Nanobody substitutions against a transglutaminase domain-containing protein

The target is a transglutaminase domain-containing protein from the DPANN group.

Target sequence: MEDKKLEEILPALNNLAKVLPECWGADTSSDPESWNMFNRCYGQCAVTALLVQDYCGGKIVNCTLEVPRWGEKGKSVSYYFNKIGNLEIDLTKHQFPEDTEVPKGVDKKKDFPTTRDYVLFYEPTAKRYELLKERVEKELAKL

Starting nanobody, numbered sequentially along the chain: QVQLVESGGGLVQPGRSLRLSCAASGYTISNDLVAWYRQAPGKQRELVASILSGGITFYADSVKGRFTISRDNGKNTVYLQMNSLKPEDTAVYYCNVVDIDYWGQGTQVTVSS

Modelled complex:
């Protein structure tokens, strides 16, 4: 993958960043009960990574994340984001404390051809993704 | 009368810190994609860090964990905090406001014993 791809995708990434806060909701979150307007990207990592791949290419990656002190009860978090060329792209990190360290992402395919296929196999995630996608398409058209 | 002024460069020893500023006037950059690039002698210009609408940030692998990009909308300014500087960070650093494709003149950073 080429190290320069970020410059080519920056406008698309910025457009996503502009519209996503208005598109994320409890109904697109993996944890609707904890979602709120002050942490709009909470529980949105998988569905957001799917959309970033749709508009920007690259692949979806996963890590096990340790969240400092906040919202954590001694458990690791499975976290999805994107890799485009050599760059890691993460539009949902701000759901966590600012000092959160995100380890390098790797494939999480299980028995599927791609991480995308694995993520979409879980029907609740696929349904949340389609809802978010519809909202994002509508908001991007307004730009 | 748009102006984009980079500042904060200088000569420092390895391991020290510098904070670069990119101040805009005549144009509000609060919702803009702003990126820091650098260019070392004889090398191609490379993306270092960017900050998107909503405060979301991206970093090149070579600076991740050491550099922090941030925005102060009250001052219409984007910053690059550069910690644990290495000789390899020596370059002219440029601020780019992507939405208007405007570049500053650059500020020299030199990390040397």
């Amino acid at each position: 993958m080429e190290d320069k791809k970020l410059e080519e995708i920056l406008p698309a990434l910025n457009n996503l960043a502009k519209v996503l806060p208005e598109c994320w909701g409890a109904d697109t979150s993996s944890d609707p009960e904890s979602w709120n307007m002050f942490n709009r990207c909470y529980g949105q990592c998988a569905v957001t990574a799917l959309l970033v791949q749709d508009y920007c290419g690259g692949k979806i990656v996963n890590c096990t994340l340790e969240v400092p002190r906040w919202g954590e009860k001694g458990k690791s978090v499975s976290y999805y984001f994107n890799k485009i060329g050599n760059l890691e792209i993460d539009l949902t990190k701000h759901q966590f404390p600012e000092d959160t360290e995100v380890p390098k992402g790797v494939d999480k395919k299980k028995d599927f051809p791609t991480t995308r296929d694995y993520v979409l196999f879980y029907e609740p995630t696929a349904k949340r993704y389609e809802l978010l996608k519809e909202r994002v398409e509508k908001e991007l058209a307004k730009l | 009368q748009v102006q984009l002024v980079e500042s904060g460069g200088g000569l420092v020893q390895p391991g020290r810190s510098l904070r670069l500023s990119c101040a805009a006037s005549g144009y509000t950059i609060s919702n803009d994609l702003v990126a820091w690039y650098r260019q070392a002698p004889g090398k191609q210009r490379e993306l270092v860090a960017s900050i998107l609408s909503g405060g979301i940030t991206f970093y090149a692998d070579s600076v991740k964990g050491r550099f922090t990009i941030s925005r102060d909308n009250g001052k219409n300014t984007v910053y690059l905090q550069m910690n644990s500087l290495k000789p390899e960070d020596t370059a002219v650093y440029y601020c780019n406001v992507v939405d208007i494709d405007y570049w500053g003149q650059g500020t020299q950073v030199t990390v040397s014993s």

All structures and effects on binding described here are computer predictions, not measurements.

Step 1. What does Ser53→Gln do in the nanobody's CDR2, when the starting design has no reliable placement on the target and so no contacts to assign to the serine? Result: The variant ranks worse, and the starting design remains the baseline. The placement is still uncertain with glutamine, so there are no contacts to explain the decline.

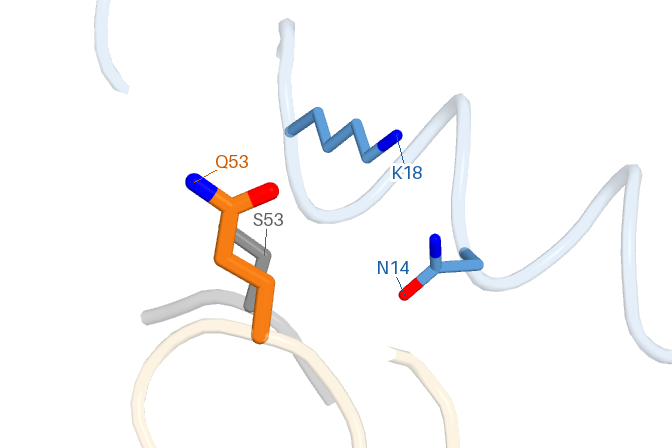
Ser53→Gln near target Asn14 and Lys18, with the old side chain in gray, the new one in orange and target residues in blue. Throughout, dashed lines are the polar contacts of just the one model drawn; only those that persist from model to model count as bonds in the text.

Step 2. What if the same serine, with no known partner, becomes a large aromatic residue through Ser53→Trp? Result: Predicted affinity increases, and this variant becomes the baseline. The nanobody now has a defined position, with Trp53 lying against Ala17 and Lys18 of a target helix and its backbone hydrogen-bonding to target Asn14. The broad indole ring probably covers the alanine and the hydrocarbon part of the lysine in a way that serine and glutamine cannot.

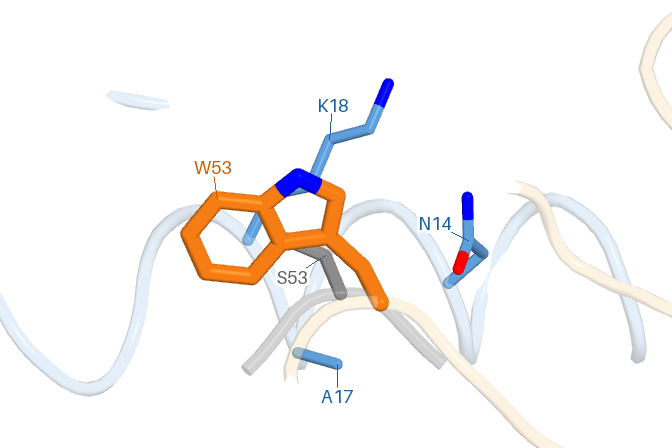
Ser53→Trp with target Asn14, Ala17 and Lys18.

Step 3. In CDR3, Val98 only grazes target Pro11. How does the slightly longer side chain of Val98→Leu fare? Result: Predicted affinity is essentially unchanged, so valine stays. Leu98 rests on target Leu10 and Pro11, and nanobody Tyr37 gains a contact with target Glu7. These additions bring no evident benefit, a reminder that touching more of the target need not improve a design.

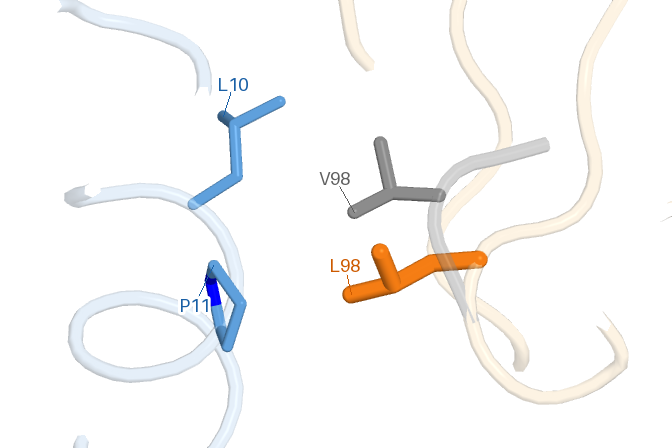
Val98→Leu with target Leu10 and Pro11.

Step 4. Ser50, in CDR2, makes only faint contact with target Leu10. What follows from Ser50→Tyr? Result: The variant is expected to be a weaker binder, and the baseline is unchanged. The nanobody can no longer be placed with confidence. One plausible reading is that the space beside target Leu10 is too tight for an aromatic ring.

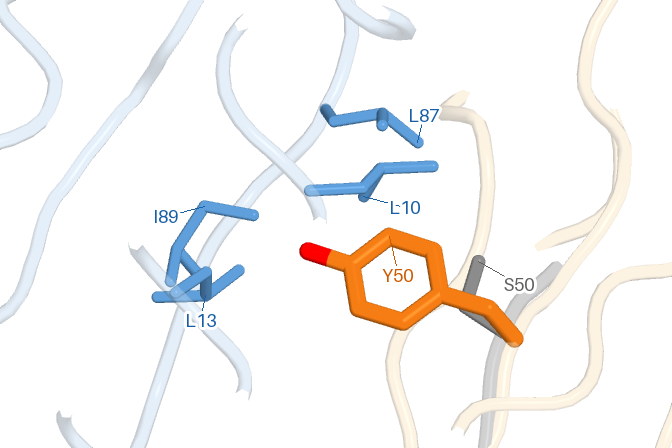
Ser50→Tyr with target Leu10, Leu13, Leu87 and Ile89.

Step 5. Gly55, also in CDR2, has no persistent partner on the target. What happens when Gly55→Asn gives it a side chain? Result: The design ranks about the same, and glycine is retained. Asn55 finds no lasting partner either, although nanobody Leu52 now meets target Ala17. Asparagine can adopt many of the turn conformations that glycine favors, which may be why the loop tolerates it.

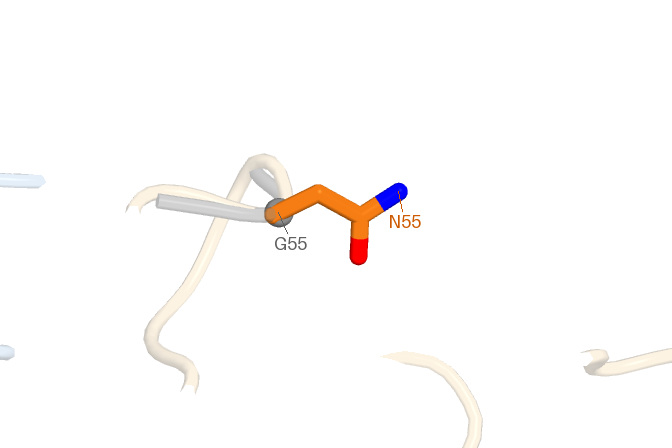
Gly55→Asn, with no target residue close enough to be drawn.

Step 6. Nearby, Thr57 likewise makes no consistent contact with the target. What is the effect of Thr57→Pro? Result: Predicted affinity increases greatly, and Pro57 joins Trp53 in the baseline. The proline itself makes no steady contact, but nanobody Tyr59 forms a backbone-to-backbone hydrogen bond with Glu88 in a target strand. Nanobody Leu52 also gains target Ala17, while nanobody Leu47 loses target Leu10. Proline restricts the backbone, so it may hold this stretch of CDR2 in a shape suited to pairing with the strand. The Ala17 contact is a less likely explanation, since it also appears in step 5 without benefit.

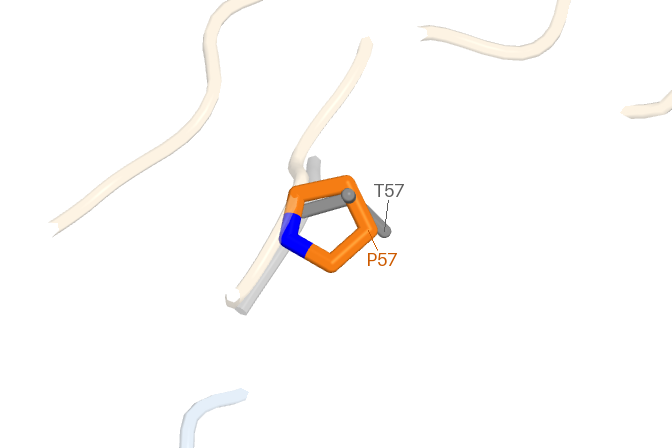
Thr57→Pro, with no target residue near enough to be shown.

Step 7. Leu33, in CDR1, sits against target Leu10 and Asn14. How does the interface respond to Leu33→Trp? Result: The variant ranks far worse, so leucine stays. Trp33 keeps both contacts and adds target Pro11, but the nanobody shifts. Its Leu47 and Phe58 leave target Leu87 and pick up target Glu7 and Leu6, respectively, while its Leu52 trades target Ala17 for Leu10. The bulky ring seems to be accommodated only by displacing the rest of the binding surface.

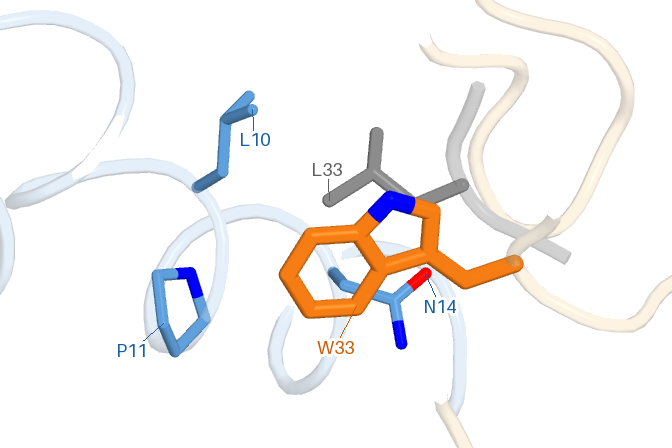
Leu33→Trp with target Leu10, Pro11 and Asn14.

Step 8. Phe58, in CDR2, touches target Leu10 and Leu13 on the helix and Leu87 and Ile89 on the strand. What comes of Phe58→Asn? Result: The substitution is predicted to destabilize the complex severely and is not kept. Asn58 reaches only Leu87 and Ile89, while nanobody Leu47 regains target Leu10. The likely cost is a polar amide placed among hydrocarbon side chains, which cannot replace the hydrogen bonds it makes with water.

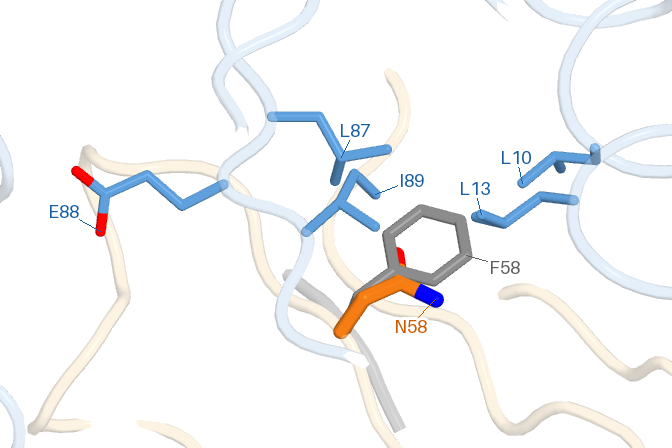
Phe58→Asn with target Leu10, Leu13, Leu87, Glu88 and Ile89.

Step 9. Back in CDR1, where Leu33 contacts target Leu10 and Asn14, what does Leu33→Phe do with a ring smaller than tryptophan's? Result: Predicted affinity decreases sharply, and the baseline stands. No dependable binding arrangement emerges. With both aromatic residues faring badly, this site appears to need leucine's size and shape as well as its hydrophobicity.

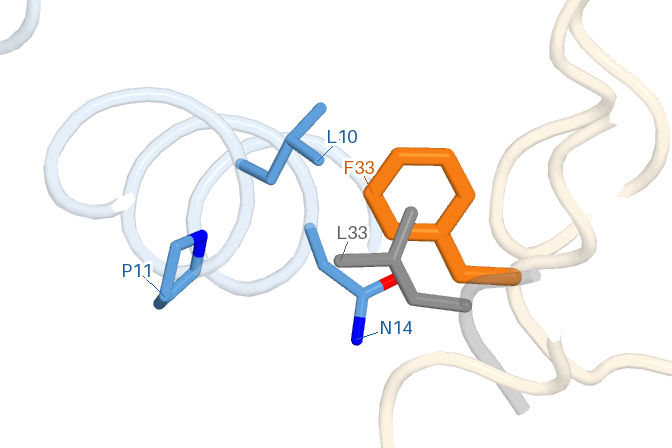
Leu33→Phe with target Leu10, Pro11 and Asn14.

Step 10. Ile56, in CDR2, leans on Leu91 in a target loop, one residue along from Asp90. How does Ile56→Arg compare? Result: This variant is expected to be a much weaker binder and is set aside. Its position on the target becomes uncertain, so no new contacts can be assigned. Presumably the long, charged side chain gives up a close nonpolar fit with Leu91, and the neighboring acid does not compensate.

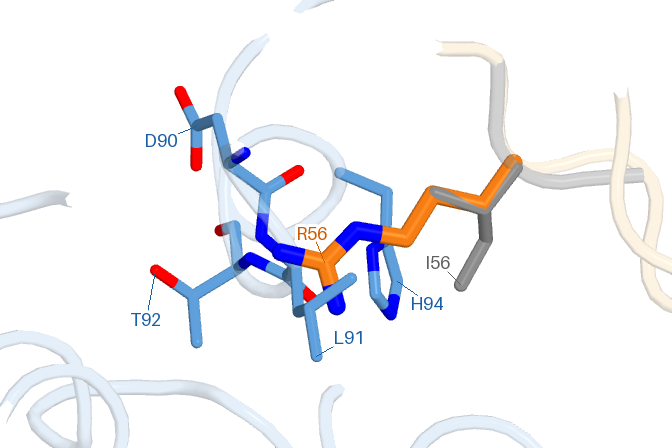
Ile56→Arg laid onto the baseline's pose, with target Asp90, Leu91, Thr92 and His94.

Step 11. In the current baseline, Val98 of CDR3 just brushes target Leu10. What does a positive charge do here, through Val98→Arg? Result: The design ranks worse, and valine remains. Arg98 hydrogen-bonds to the backbone of target Glu7, but makes no salt bridge with it. That bond may not repay the cost of drawing a charged group out of water beside a nonpolar patch, where leucine is tolerated.

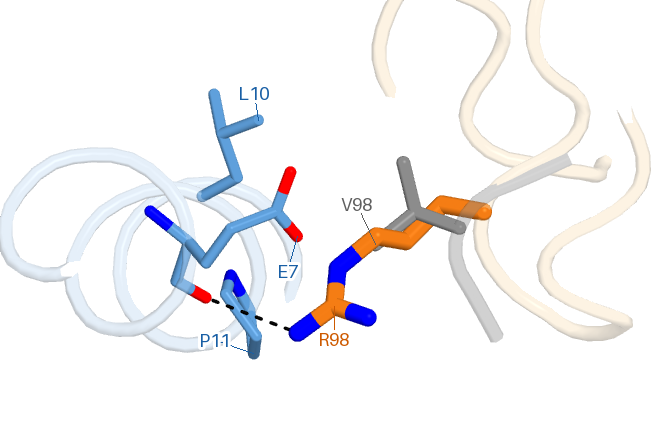
Val98→Arg with target Glu7, Leu10 and Pro11.

Step 12. Leu52, in CDR2, lies along the target helix against Leu13, Asn14 and Ala17. Where does Leu52→Tyr lead? Result: Predicted affinity decreases steeply, so Leu52 is retained. The variant has no well-defined placement on the target. Leucine already meets two turns of the helix, and a longer, rigid ring with a hydroxyl at its tip probably cannot fit the same space.

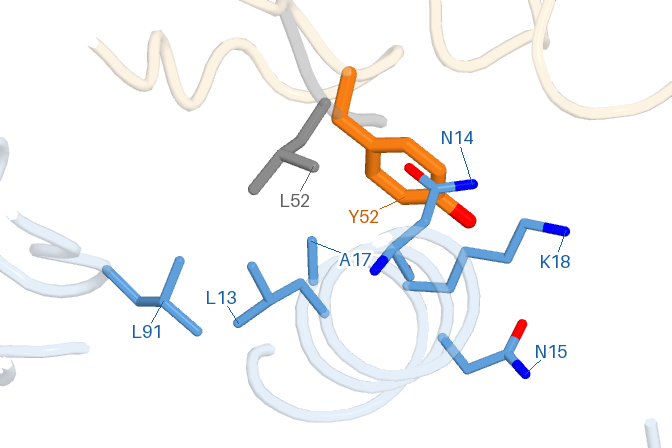
Leu52→Tyr laid onto the baseline's pose, with target Leu13, Asn14, Asn15, Ala17, Lys18 and Leu91.

Step 13. Consider again nanobody Phe58, which spans target Leu10, Leu13, Leu87 and Ile89. What happens with Phe58→Ile? Result: The variant is expected to be a stronger binder, and Ile58 enters the baseline alongside Trp53 and Pro57. Isoleucine contacts only target Ile89, and nanobody Leu47 regains target Leu10. The contacts alone do not explain the gain, because the Leu47 contact also returns with asparagine in step 8. Isoleucine may succeed by staying nonpolar while taking less room, and its branched shape suits an extended backbone next to Tyr59.

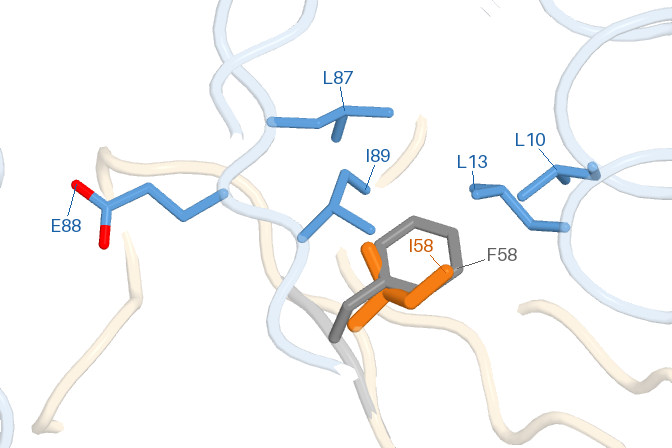
Phe58→Ile with target Leu10, Leu13, Leu87, Glu88 and Ile89.

Step 14. With nanobody Ile58 now resting on target Ile89, what is the effect of Ile58→Asp? Result: The substitution is predicted to destabilize the complex greatly, and isoleucine stays. The nanobody's placement is no longer reliable. A carboxylate is costly to bury among leucines and isoleucines, and the results for asparagine and aspartate together suggest that this position needs a hydrophobic side chain.

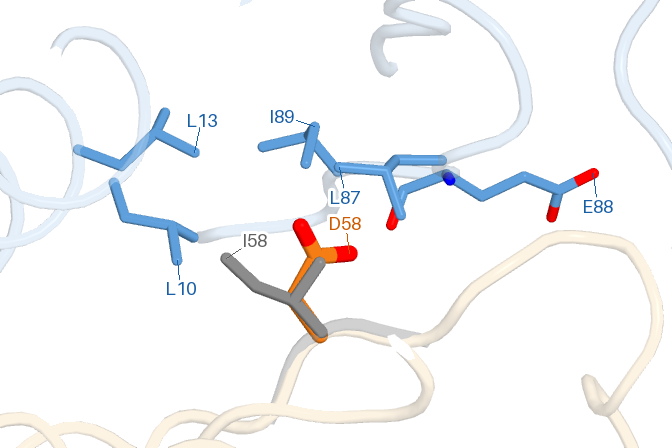
Ile58→Asp laid onto the baseline's pose, with target Leu10, Leu13, Leu87, Glu88 and Ile89.

Step 15. Nanobody Ser50 is still only lightly in touch with target Leu10. What does Ser50→His bring? Result: It ranks far worse than the baseline and is dropped. His50 does press against Leu10, but target Glu88 loses both its backbone hydrogen bond with nanobody Tyr59 and its packing with nanobody Lys64. The ring may act as a wedge that lifts the nanobody off the strand, consistent with the poor result for tyrosine here.

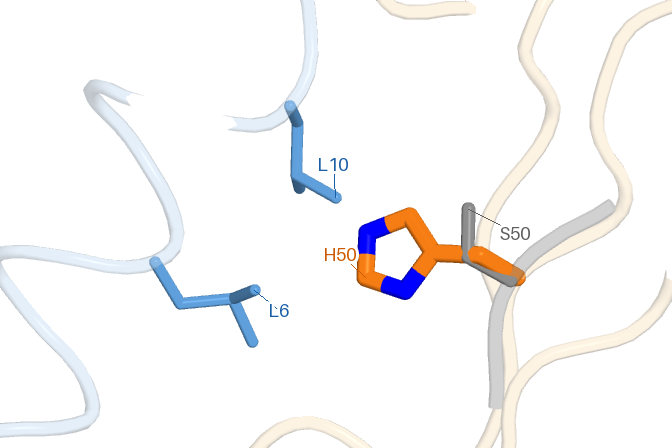
Ser50→His with target Leu6 and Leu10.

Step 16. At the same position, where serine skims target Leu10, how does Ser50→Pro fare? Result: There is no appreciable change in predicted affinity, so the baseline keeps serine. Pro50 makes fuller contact with Leu10 and nanobody Ile58 picks up target Leu87, while nanobody Tyr37 loses target Leu6. Proline is apparently compact enough to fit where tyrosine and histidine do not, with the gains and the loss perhaps canceling.

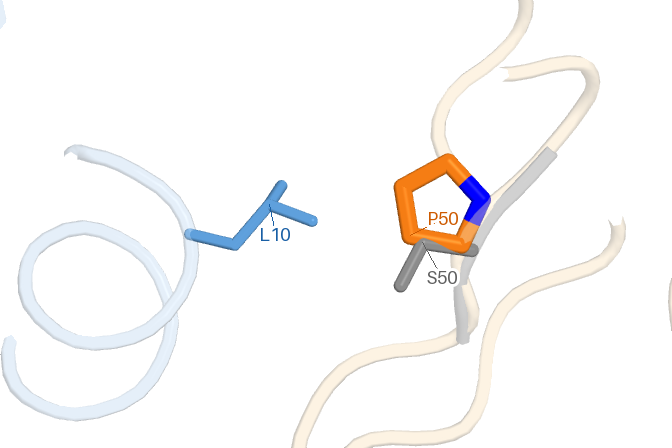
Ser50→Pro with target Leu10.

Step 17. Nanobody Leu33 still contacts target Leu10 and Asn14. What does Leu33→Trp do now that position 58 holds isoleucine? Result: Predicted affinity again decreases by a wide margin, and leucine is kept. Trp33 adds target Pro11 to those two contacts, but nanobody Tyr37 loses target Leu6, nanobody Leu52 loses target Ala17, and the backbone bond between nanobody Tyr59 and target Glu88 disappears. With either residue at position 58, the large ring seems to gain a local contact at the expense of the wider interface.

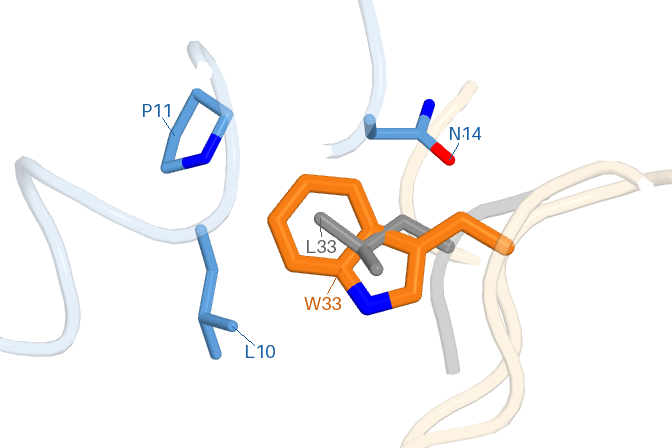
Leu33→Trp in the Ile58 baseline, with target Leu10, Pro11 and Asn14.

The best design overall carries Ser53→Trp/Thr57→Pro/Phe58→Ile. It ranks far better than the starting nanobody, and its interface is predicted with confidence.

Final sequence: QVQLVESGGGLVQPGRSLRLSCAASGYTISNDLVAWYRQAPGKQRELVASILWGGIPIYADSVKGRFTISRDNGKNTVYLQMNSLKPEDTAVYYCNVVDIDYWGQGTQVTVSS

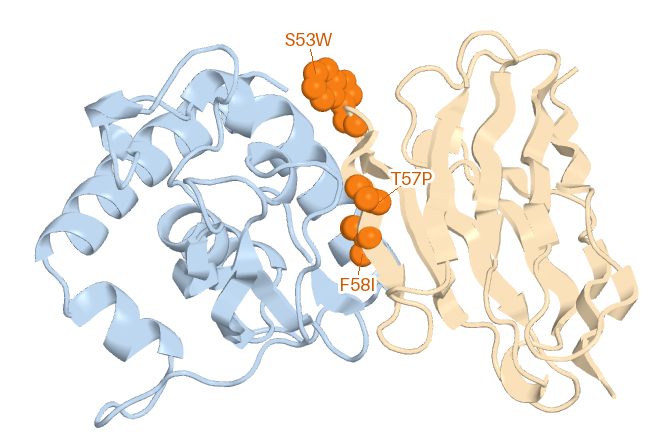
The whole final complex, with the target in pale blue, the nanobody in pale orange and the side chains that differ from the start as orange spheres.

What does this target want from a binder? The predictions favor medium-sized aliphatic side chains across its largely nonpolar helix and strand surface. Nanobody Leu33 meets target Leu10 and Asn14, Leu52 meets target Leu13 and Ala17, Ile56 meets target Leu91, and Ile58 meets target Ile89. From the framework, Leu47 covers target Leu6, Leu10 and Leu87, and Tyr37 also rests on Leu6. A large aromatic residue is favored at nanobody position 53, over target Ala17 and Lys18.

Along the target strand, the predictions favor backbone pairing between nanobody Tyr59 and target Glu88, apparently supported by nanobody Pro57. Two charged framework residues complete the modelled interface, although no step tests them. Asp61 forms a salt bridge with target Lys83 and a backbone hydrogen bond with target Asn86, while Lys64 forms a salt bridge with target Glu88 and hydrogen-bonds to the backbone of target Val102.

On the nanobody, the predictions argue for a compact residue at position 50 and against aromatic rings at 33, 50 and 52, arginine at 56 and 98, and polar or acidic side chains at 58. Above all, they disfavor added bulk that gains one contact while disturbing the fit along the helix or the strand.